# Mutating a minibinder against a Vibrio HemN C-terminal domain-containing protein

The target is a HemN C-terminal domain-containing protein from Vibrio, possibly just one domain of it.

Target sequence: MQSNLCLQLHSSLHMDSLTLLRYLTLQPMGICHFAEIQSSITDYLSHPIDKVLNTLQSSDCIHLKENRIALTDFGLDFVEMNNYT

Starting minibinder: QESESDEGSNVIYASLEIDDNTFARVKATFEGGLIEITITLFRGDKVTTFSFDANYLSAGGFDPDEPTPENRSKRVKFTRRYARLVILFILDEQ

Predicted structure:
């Protein structure tokens, strides 16, 4: 079995993805309006928020609908897998 | 043996299209709360292989240790999503 400790190293996109997902875990039902999350976390991201959202949506970590963002079951799983790094 | 096919197997093979010139083939093995993943990434003429383990626990009703058809479907979905996410992180670092 190969092990690659580099997967525990945080790329800037990896860290930004965790920042956004962790914010959603603190929201009621894991749901947040787009404007609220944009104003709340953009200053903490290394990438434009649109890039982070596209990365997370394409990987099914979040659902985007109209002006809301919702955490998915996979998104929660991913956060929990990374809580101890 | 034939028990390692798609029917309840804890080994998943998947193919991903990342963009027009970027493809991946993925092998994932689920055992004992671990997922062992090998990704072969094709970028035009370049081929790169990444291998890693991930430690995870069931959340939201996903139990990866049982080789049932239902869990196989969940393993396939997990494999595709996780591999895509990791690939996007890798591509961003370059």
């Amino acid at each position: 079995m190969q092990s690659n400790l580099c997967l525990q190293l945080h790329s800037s996109l990896h860290m930004d993805s965790l920042t956004l997902l962790r914010y959603l875990t603190l929201q009621p039902m894991g749901i947040c309006h787009f404007a609220e999350i944009q104003s709340s976390i953009t200053d903490y991201l290394s990438h434009p928020i649109d890039k982070v959202l596209n990365t997370l949506q394409s990987s099914d970590c979040i659902h985007l609908k109209e002006n809301r963002i919702a955490l998915t079951d996979f998104g929660l799983d991913f956060v929990e897998m990374n809580n101890y790094t | 043996q034939e028990s390692e096919s798609d029917e309840g197997s804890n080994v998943i093979y998947a193919s991903l299209e990342i963009d027009d010139n970027t493809f991946a083939r993925v092998k994932a093995t689920f055992e004992g709360g671990l997922i062992e993943i090998t990704i072969t990434l094709f970028r035009g003429d370049k081929v790169t292989t990444f291998s890693f383990d991930a430690n995870y626990l069931s959340a939201g009703g996903f139990d990866p240790d049982e080789p049932t058809p239902e869990n196989r479907s969940k393993r396939v979905k997990f494999t595709r999503r996780y591999a895509r996410l990791v690939i996007l992180f890798i591509l961003d670092e370059q």

Every structure and binding outcome described here is computed, not measured.

Step 1. What happens when the binder takes F52W, L85Q and F89Y? Prediction: binding is greatly reduced. In the starting design, strand residue F52 touches target L7, while helix residues L85 and F89 share target F78, and F89 also reaches L13, H14 and S17. The variant has no reliable bound structure. Adding polar groups around the target's phenylalanine may be costly, though no single mutation can be blamed.

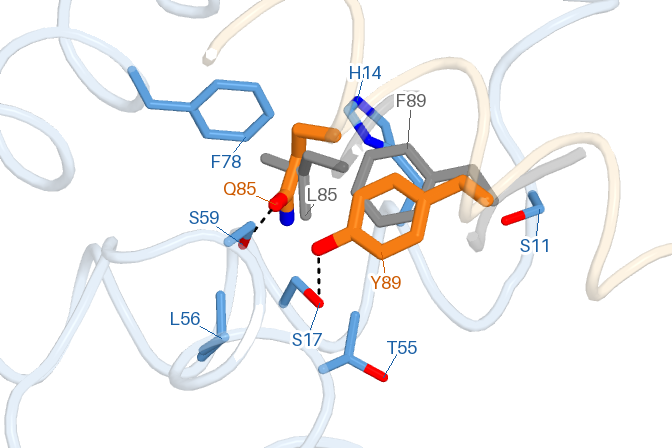
F89Y and L85Q near target H14, S17, S59 and F78, with old side chains gray, new ones orange and target residues blue. Here and below, any dashes link polar atoms that lie close in one sampled model; some don't hold up in repeat predictions, and the text doesn't count them.

Step 2. How do F52L and F89V fare? Prediction: a large drop in binding. Both swap an aromatic ring for a smaller hydrophobic group, and the model cannot place the binder with confidence. Valine is probably too short to span target L13, H14, S17 and F78 as F89 does, but F52L may contribute too.

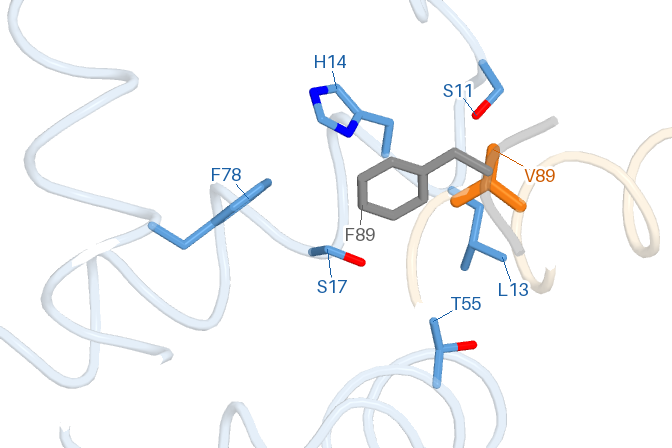
F89V with target L13, H14, S17 and F78.

Step 3. What about A59P in a binder loop and R81Y in its helix? Prediction: binding is sharply reduced. Originally, A59 rests against target D77, and R81 lies on target F74 while forming a salt bridge with D60. Tyrosine cannot supply that charge, and proline restricts the backbone. With no dependable complex to inspect, the cause stays open.

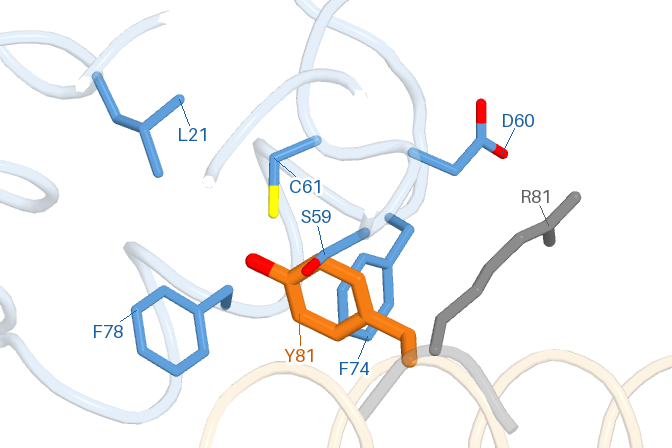
R81Y, laid onto the earlier design's pose, near target S59, D60 and F74.

Step 4. What is the effect of E36W, R81Q and D92E? Prediction: much weaker binding. Binder E36 has no regular contact, but D92 touches target L13, hydrogen-bonds to H47 and pairs with K51. The variant's placement is uncertain. Glutamate keeps the charge but extends it farther, which could upset that arrangement, while R81Q gives up the salt bridge to target D60.

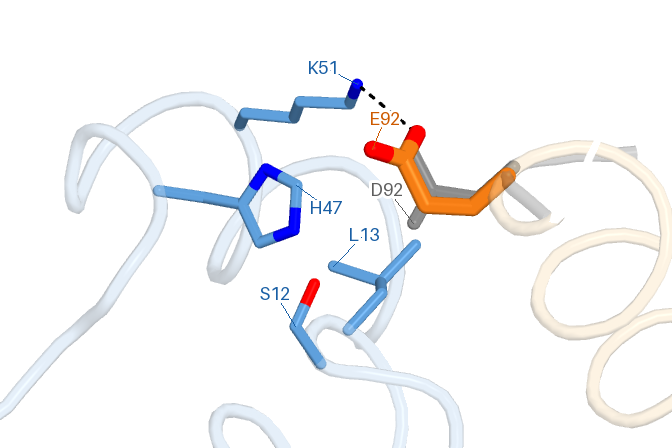
D92E beside target L13, H47 and K51.

Step 5. Where do E36I, A59F, R81Q and D92S lead? Prediction: binding falls steeply. No convincing complex emerges. The binder loses the charges that pair with target D60 and K51, and gains a bulky ring at a position next to the acidic target D77. Any of these could matter.

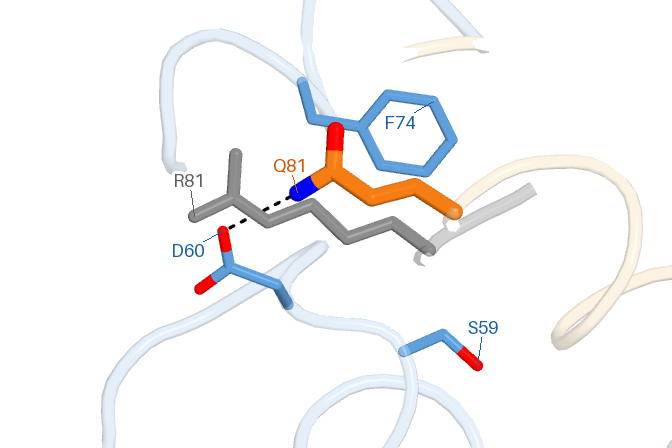
R81Q with target S59, D60 and F74.

Step 6. How does the binder respond to F52N, A59R, F78Q and D92Y? Prediction: binding is heavily reduced. The binder's F78 normally sits against target F74 and M81, a hydrophobic surface that glutamine would cover poorly. D92Y also replaces a small acid with a large neutral ring. The variant lacks a trustworthy pose, so these explanations are tentative.

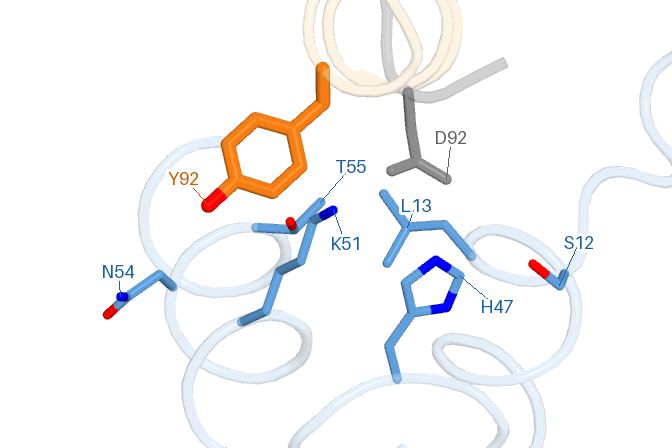
D92Y near target L13, H47 and K51.

Step 7. What do D53I and R81N do? Prediction: binding is improved. On the binder's strand, D53 only grazes target M1 and S3, whereas I53 packs against C6, a natural partner for a hydrophobic side chain. N81 keeps the contact with target F74 and adds S59. It gives up the salt bridge to target D60, but binder K77 takes that over, so arginine at 81 is evidently dispensable. Both mutations enter the parent sequence, the design on which the next step builds.

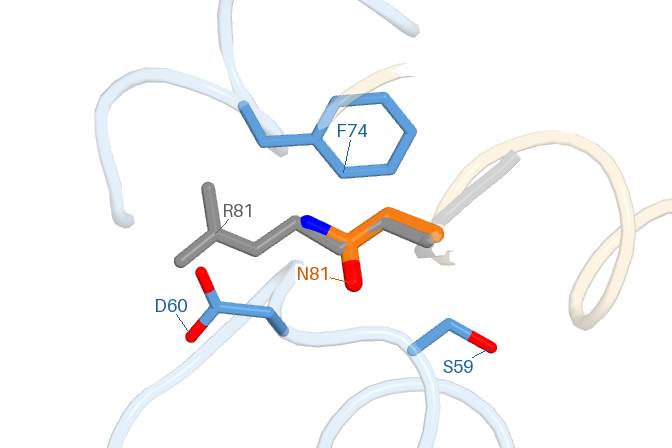
R81N alongside target S59, D60 and F74.

Step 8. What comes of T48Y, F52K and L88W? Prediction: binding is far weaker than for the parent sequence. Binder T48 has no lasting contact and F52 now only skims the target, but L88 lies against the helical target residue T55. Tryptophan may be too large there, although the variant cannot be positioned well enough to tell.

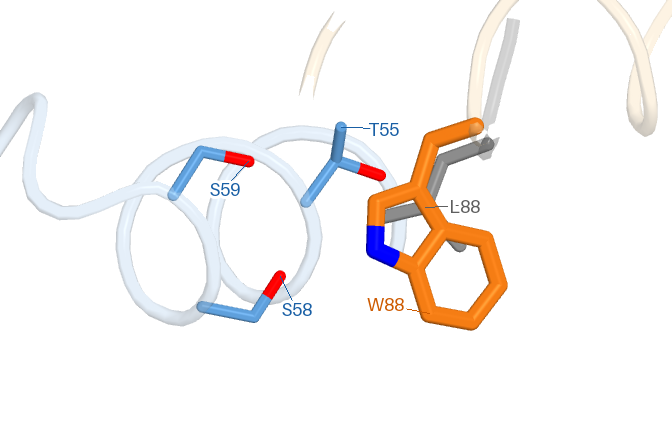
L88W near target T55, S58 and S59.

Step 9. How do F52E, N55L, R84Q and F89M compare with the parent sequence? Prediction: binding is reduced. Binder positions 52 and 55 stay marginal, and Q84 touches target S59 where R84 touched S58. M89 retains target L13, H14 and F78 but loses S17. A flexible methionine may fill this site less fully than phenylalanine, though the four effects cannot be separated.

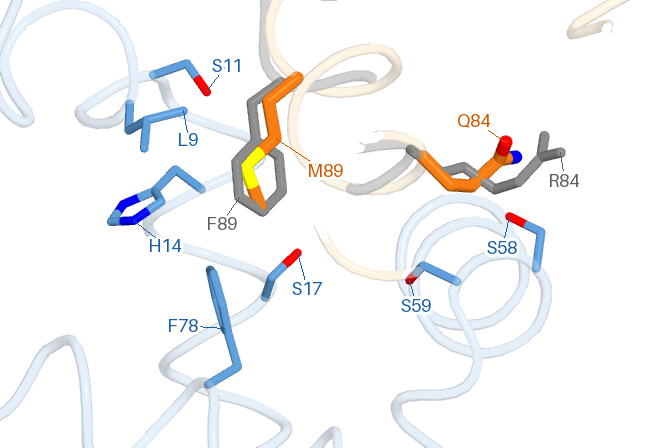
F89M and R84Q with target H14, S17, S58, S59 and F78.

Step 10. What follows from F50Q, F78L, L85F and L88V? Prediction: a major loss of binding, with no well-defined complex. Binder F50 is not a steady contact, but the other three mutations reshape the helix face that meets target F74, M81, S59, F78 and T55. All three remain hydrophobic, which suggests that shape matters as well as oiliness.

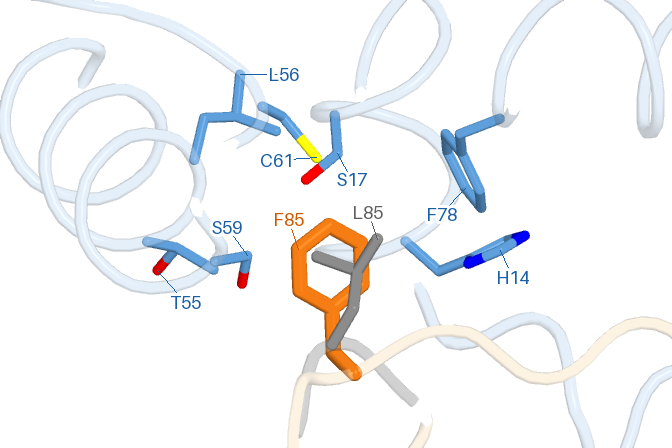
L85F near target T55, S59 and F78.

Step 11. What is the result of N55R and A59R? Prediction: binding is essentially unchanged. R55, like the asparagine before it, hardly reaches the target. A59 has no stable contact in the parent sequence, while R59 forms a salt bridge with target E80. The charges match, but an exposed ion pair may gain little over contact with water. Neither mutation is kept at this step.

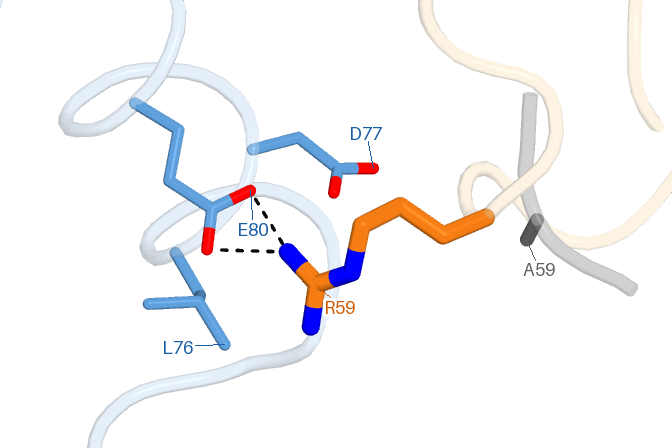
A59R near target L76, D77 and E80.

Step 12. What do R43Q, S51I, N55R and V86L bring? Prediction: improved binding. Binder S51 touches target N4, whereas I51 packs against C6, putting another hydrophobic strand residue by that cysteine. L86 newly brushes target L9, R55 only grazes target M81, and Q43 stays out of the interface. S51I offers the most visible explanation, but it is not tested alone. All four join the parent sequence.

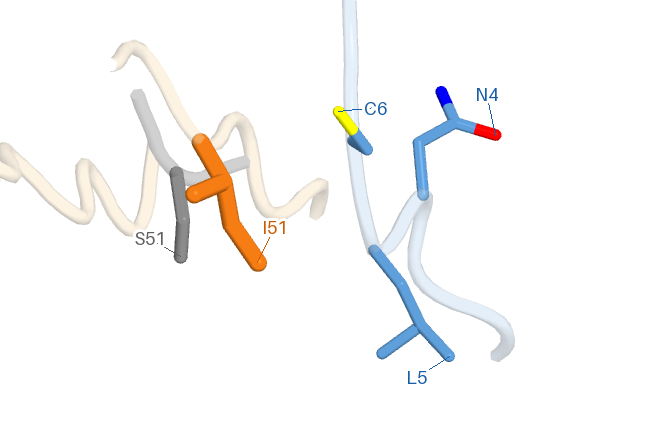
S51I beside target N4, L5 and C6.

Step 13. How does the design handle I51F, S58V and L85F? Prediction: binding is strongly reduced. The variant finds no credible pose. Binder S58 only just reaches target D77, but I51 contacts target C6, and L85 nestles among target S59, F74 and F78. Phenylalanine could crowd either site, and L85F also appears in step 10.

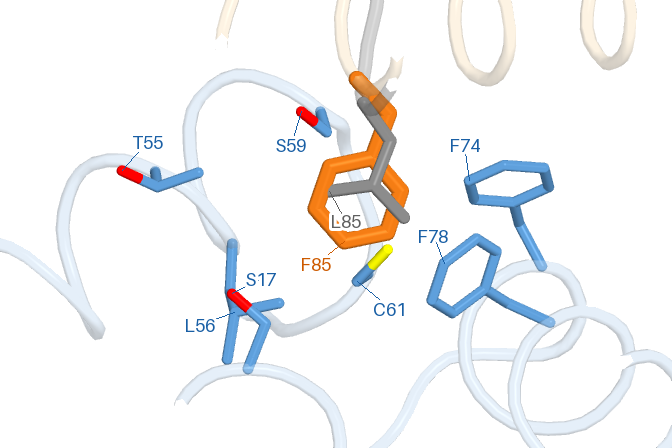
L85F among target S59, F74 and F78.

Step 14. What happens with F78Y and E93R in the binder's helix? Prediction: binding drops substantially. Y78 still meets target F74 and M81, and R93 keeps target S11 while adding H10. Binder D92 gains a hydrogen bond to the backbone of target L13, and binder R84 loses target S59. These modest shifts do not explain so large a decline.

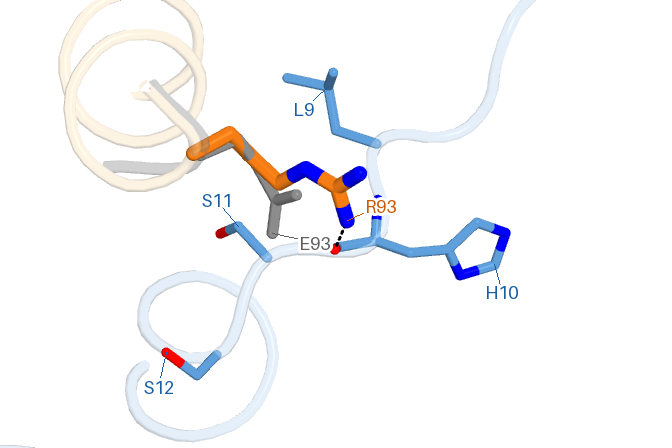
E93R near target H10, S11 and S12.

Step 15. What do A59R and Y82M change? Prediction: binding stays about level. In the parent sequence, A59 touches target L76 and hydrogen-bonds through its backbone to D77. R59 trades these for salt bridges to target D77 and E80. M82 covers target F74, F78 and M81 just as Y82 does, suggesting that a ring is not essential there. The parent sequence stays as it is.

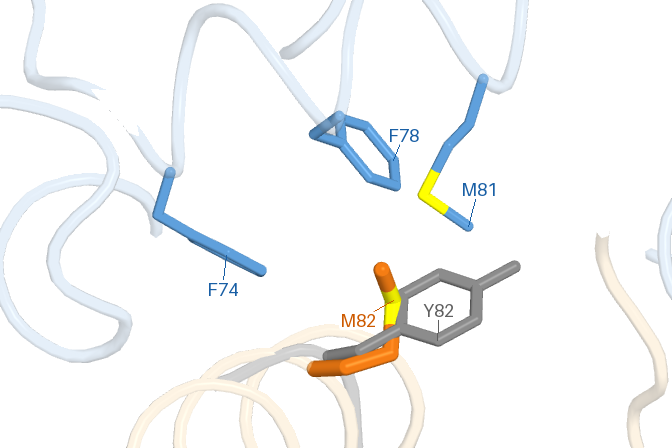
Y82M against target F74, F78 and M81.

Step 16. How do L57P, A59R and E93A play out? Prediction: binding is improved. In the binder's loop, L57 contacts target Y84, while P57 sits against D77 and M81 and may stiffen the backbone. R59 retains target L76 and forms a salt bridge with D77. A93 still touches target S11. Next door, binder D92 loses its pairing with target K51 but gains hydrogen bonds to S11 and the backbone of S12 and L13. Since A59R brings no net gain in steps 11 and 15, the benefit may depend on its companions. All three are carried forward.

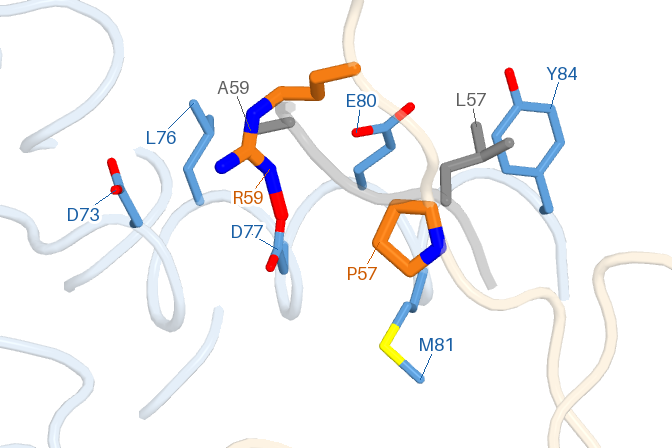
A59R and L57P with target L76, D77, M81 and Y84.

Step 17. What about R59L, L85F, L86I and I90F? Prediction: binding is severely reduced, and the binder's position becomes uncertain. Binder positions 86 and 90 make no consistent contact in the parent sequence. R59L removes the charge facing target D77, and L85F enlarges the side chain against target S59 and F78. Every variant carrying L85F fares badly, which hints at crowding, though it always comes with other mutations.

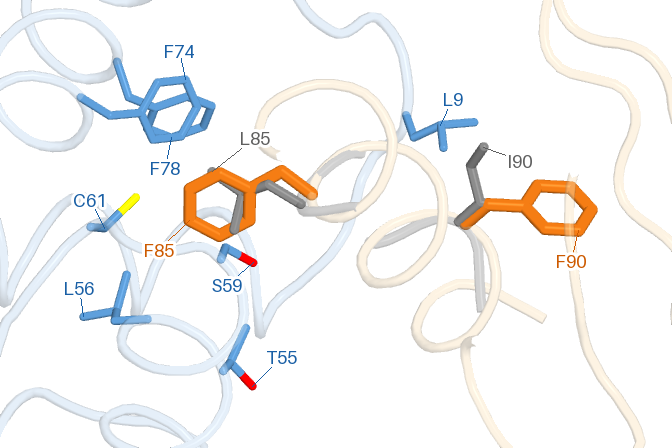
L85F and I90F with target L9, S59, F74 and F78.

The best design is the one from step 16, with a confidently modelled interface and predicted binding far better than at the start. It carries R43Q, S51I, D53I, N55R, L57P, A59R, R81N, V86L and E93A.

Final sequence: QESESDEGSNVIYASLEIDDNTFARVKATFEGGLIEITITLFQGDKVTTFIFIARYPSRGGFDPDEPTPENRSKRVKFTRNYARLLILFILDAQ

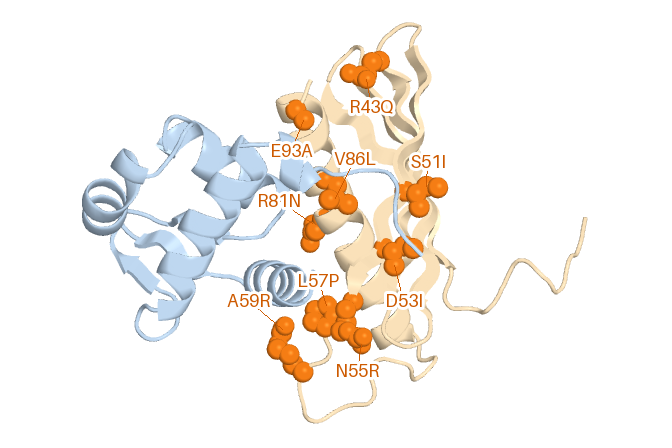
The final complex, with the target pale blue, the binder pale orange and side chains that differ from the start as orange spheres.

So what does this target want? The predictions favor a binder helix with well-fitted hydrophobic side chains: F78 and Y82 over target F74 and M81, L85 and F89 around target F78, and L88 on target T55. Methionine appears tolerable at binder position 82.

Around that core, they favor binder D92 hydrogen-bonding to target H47 and the S11 to L13 stretch, with a small A93 beside it. Compact N81 lies against target S59 and F74, while binder K77 supplies the charge for target D60. In the loop, P57 and R59 suit the target helix bearing L76, D77 and M81. Isoleucines at binder positions 51 and 53 accompany predicted gains, although their contacts with target C6 do not persist in the final model.

The predictions argue against bulkier residues at binder positions 85 and 88, replacing F78, F89 or D92, and counting on an extra salt bridge alone. Because every step combines mutations, these preferences are inferences about each position.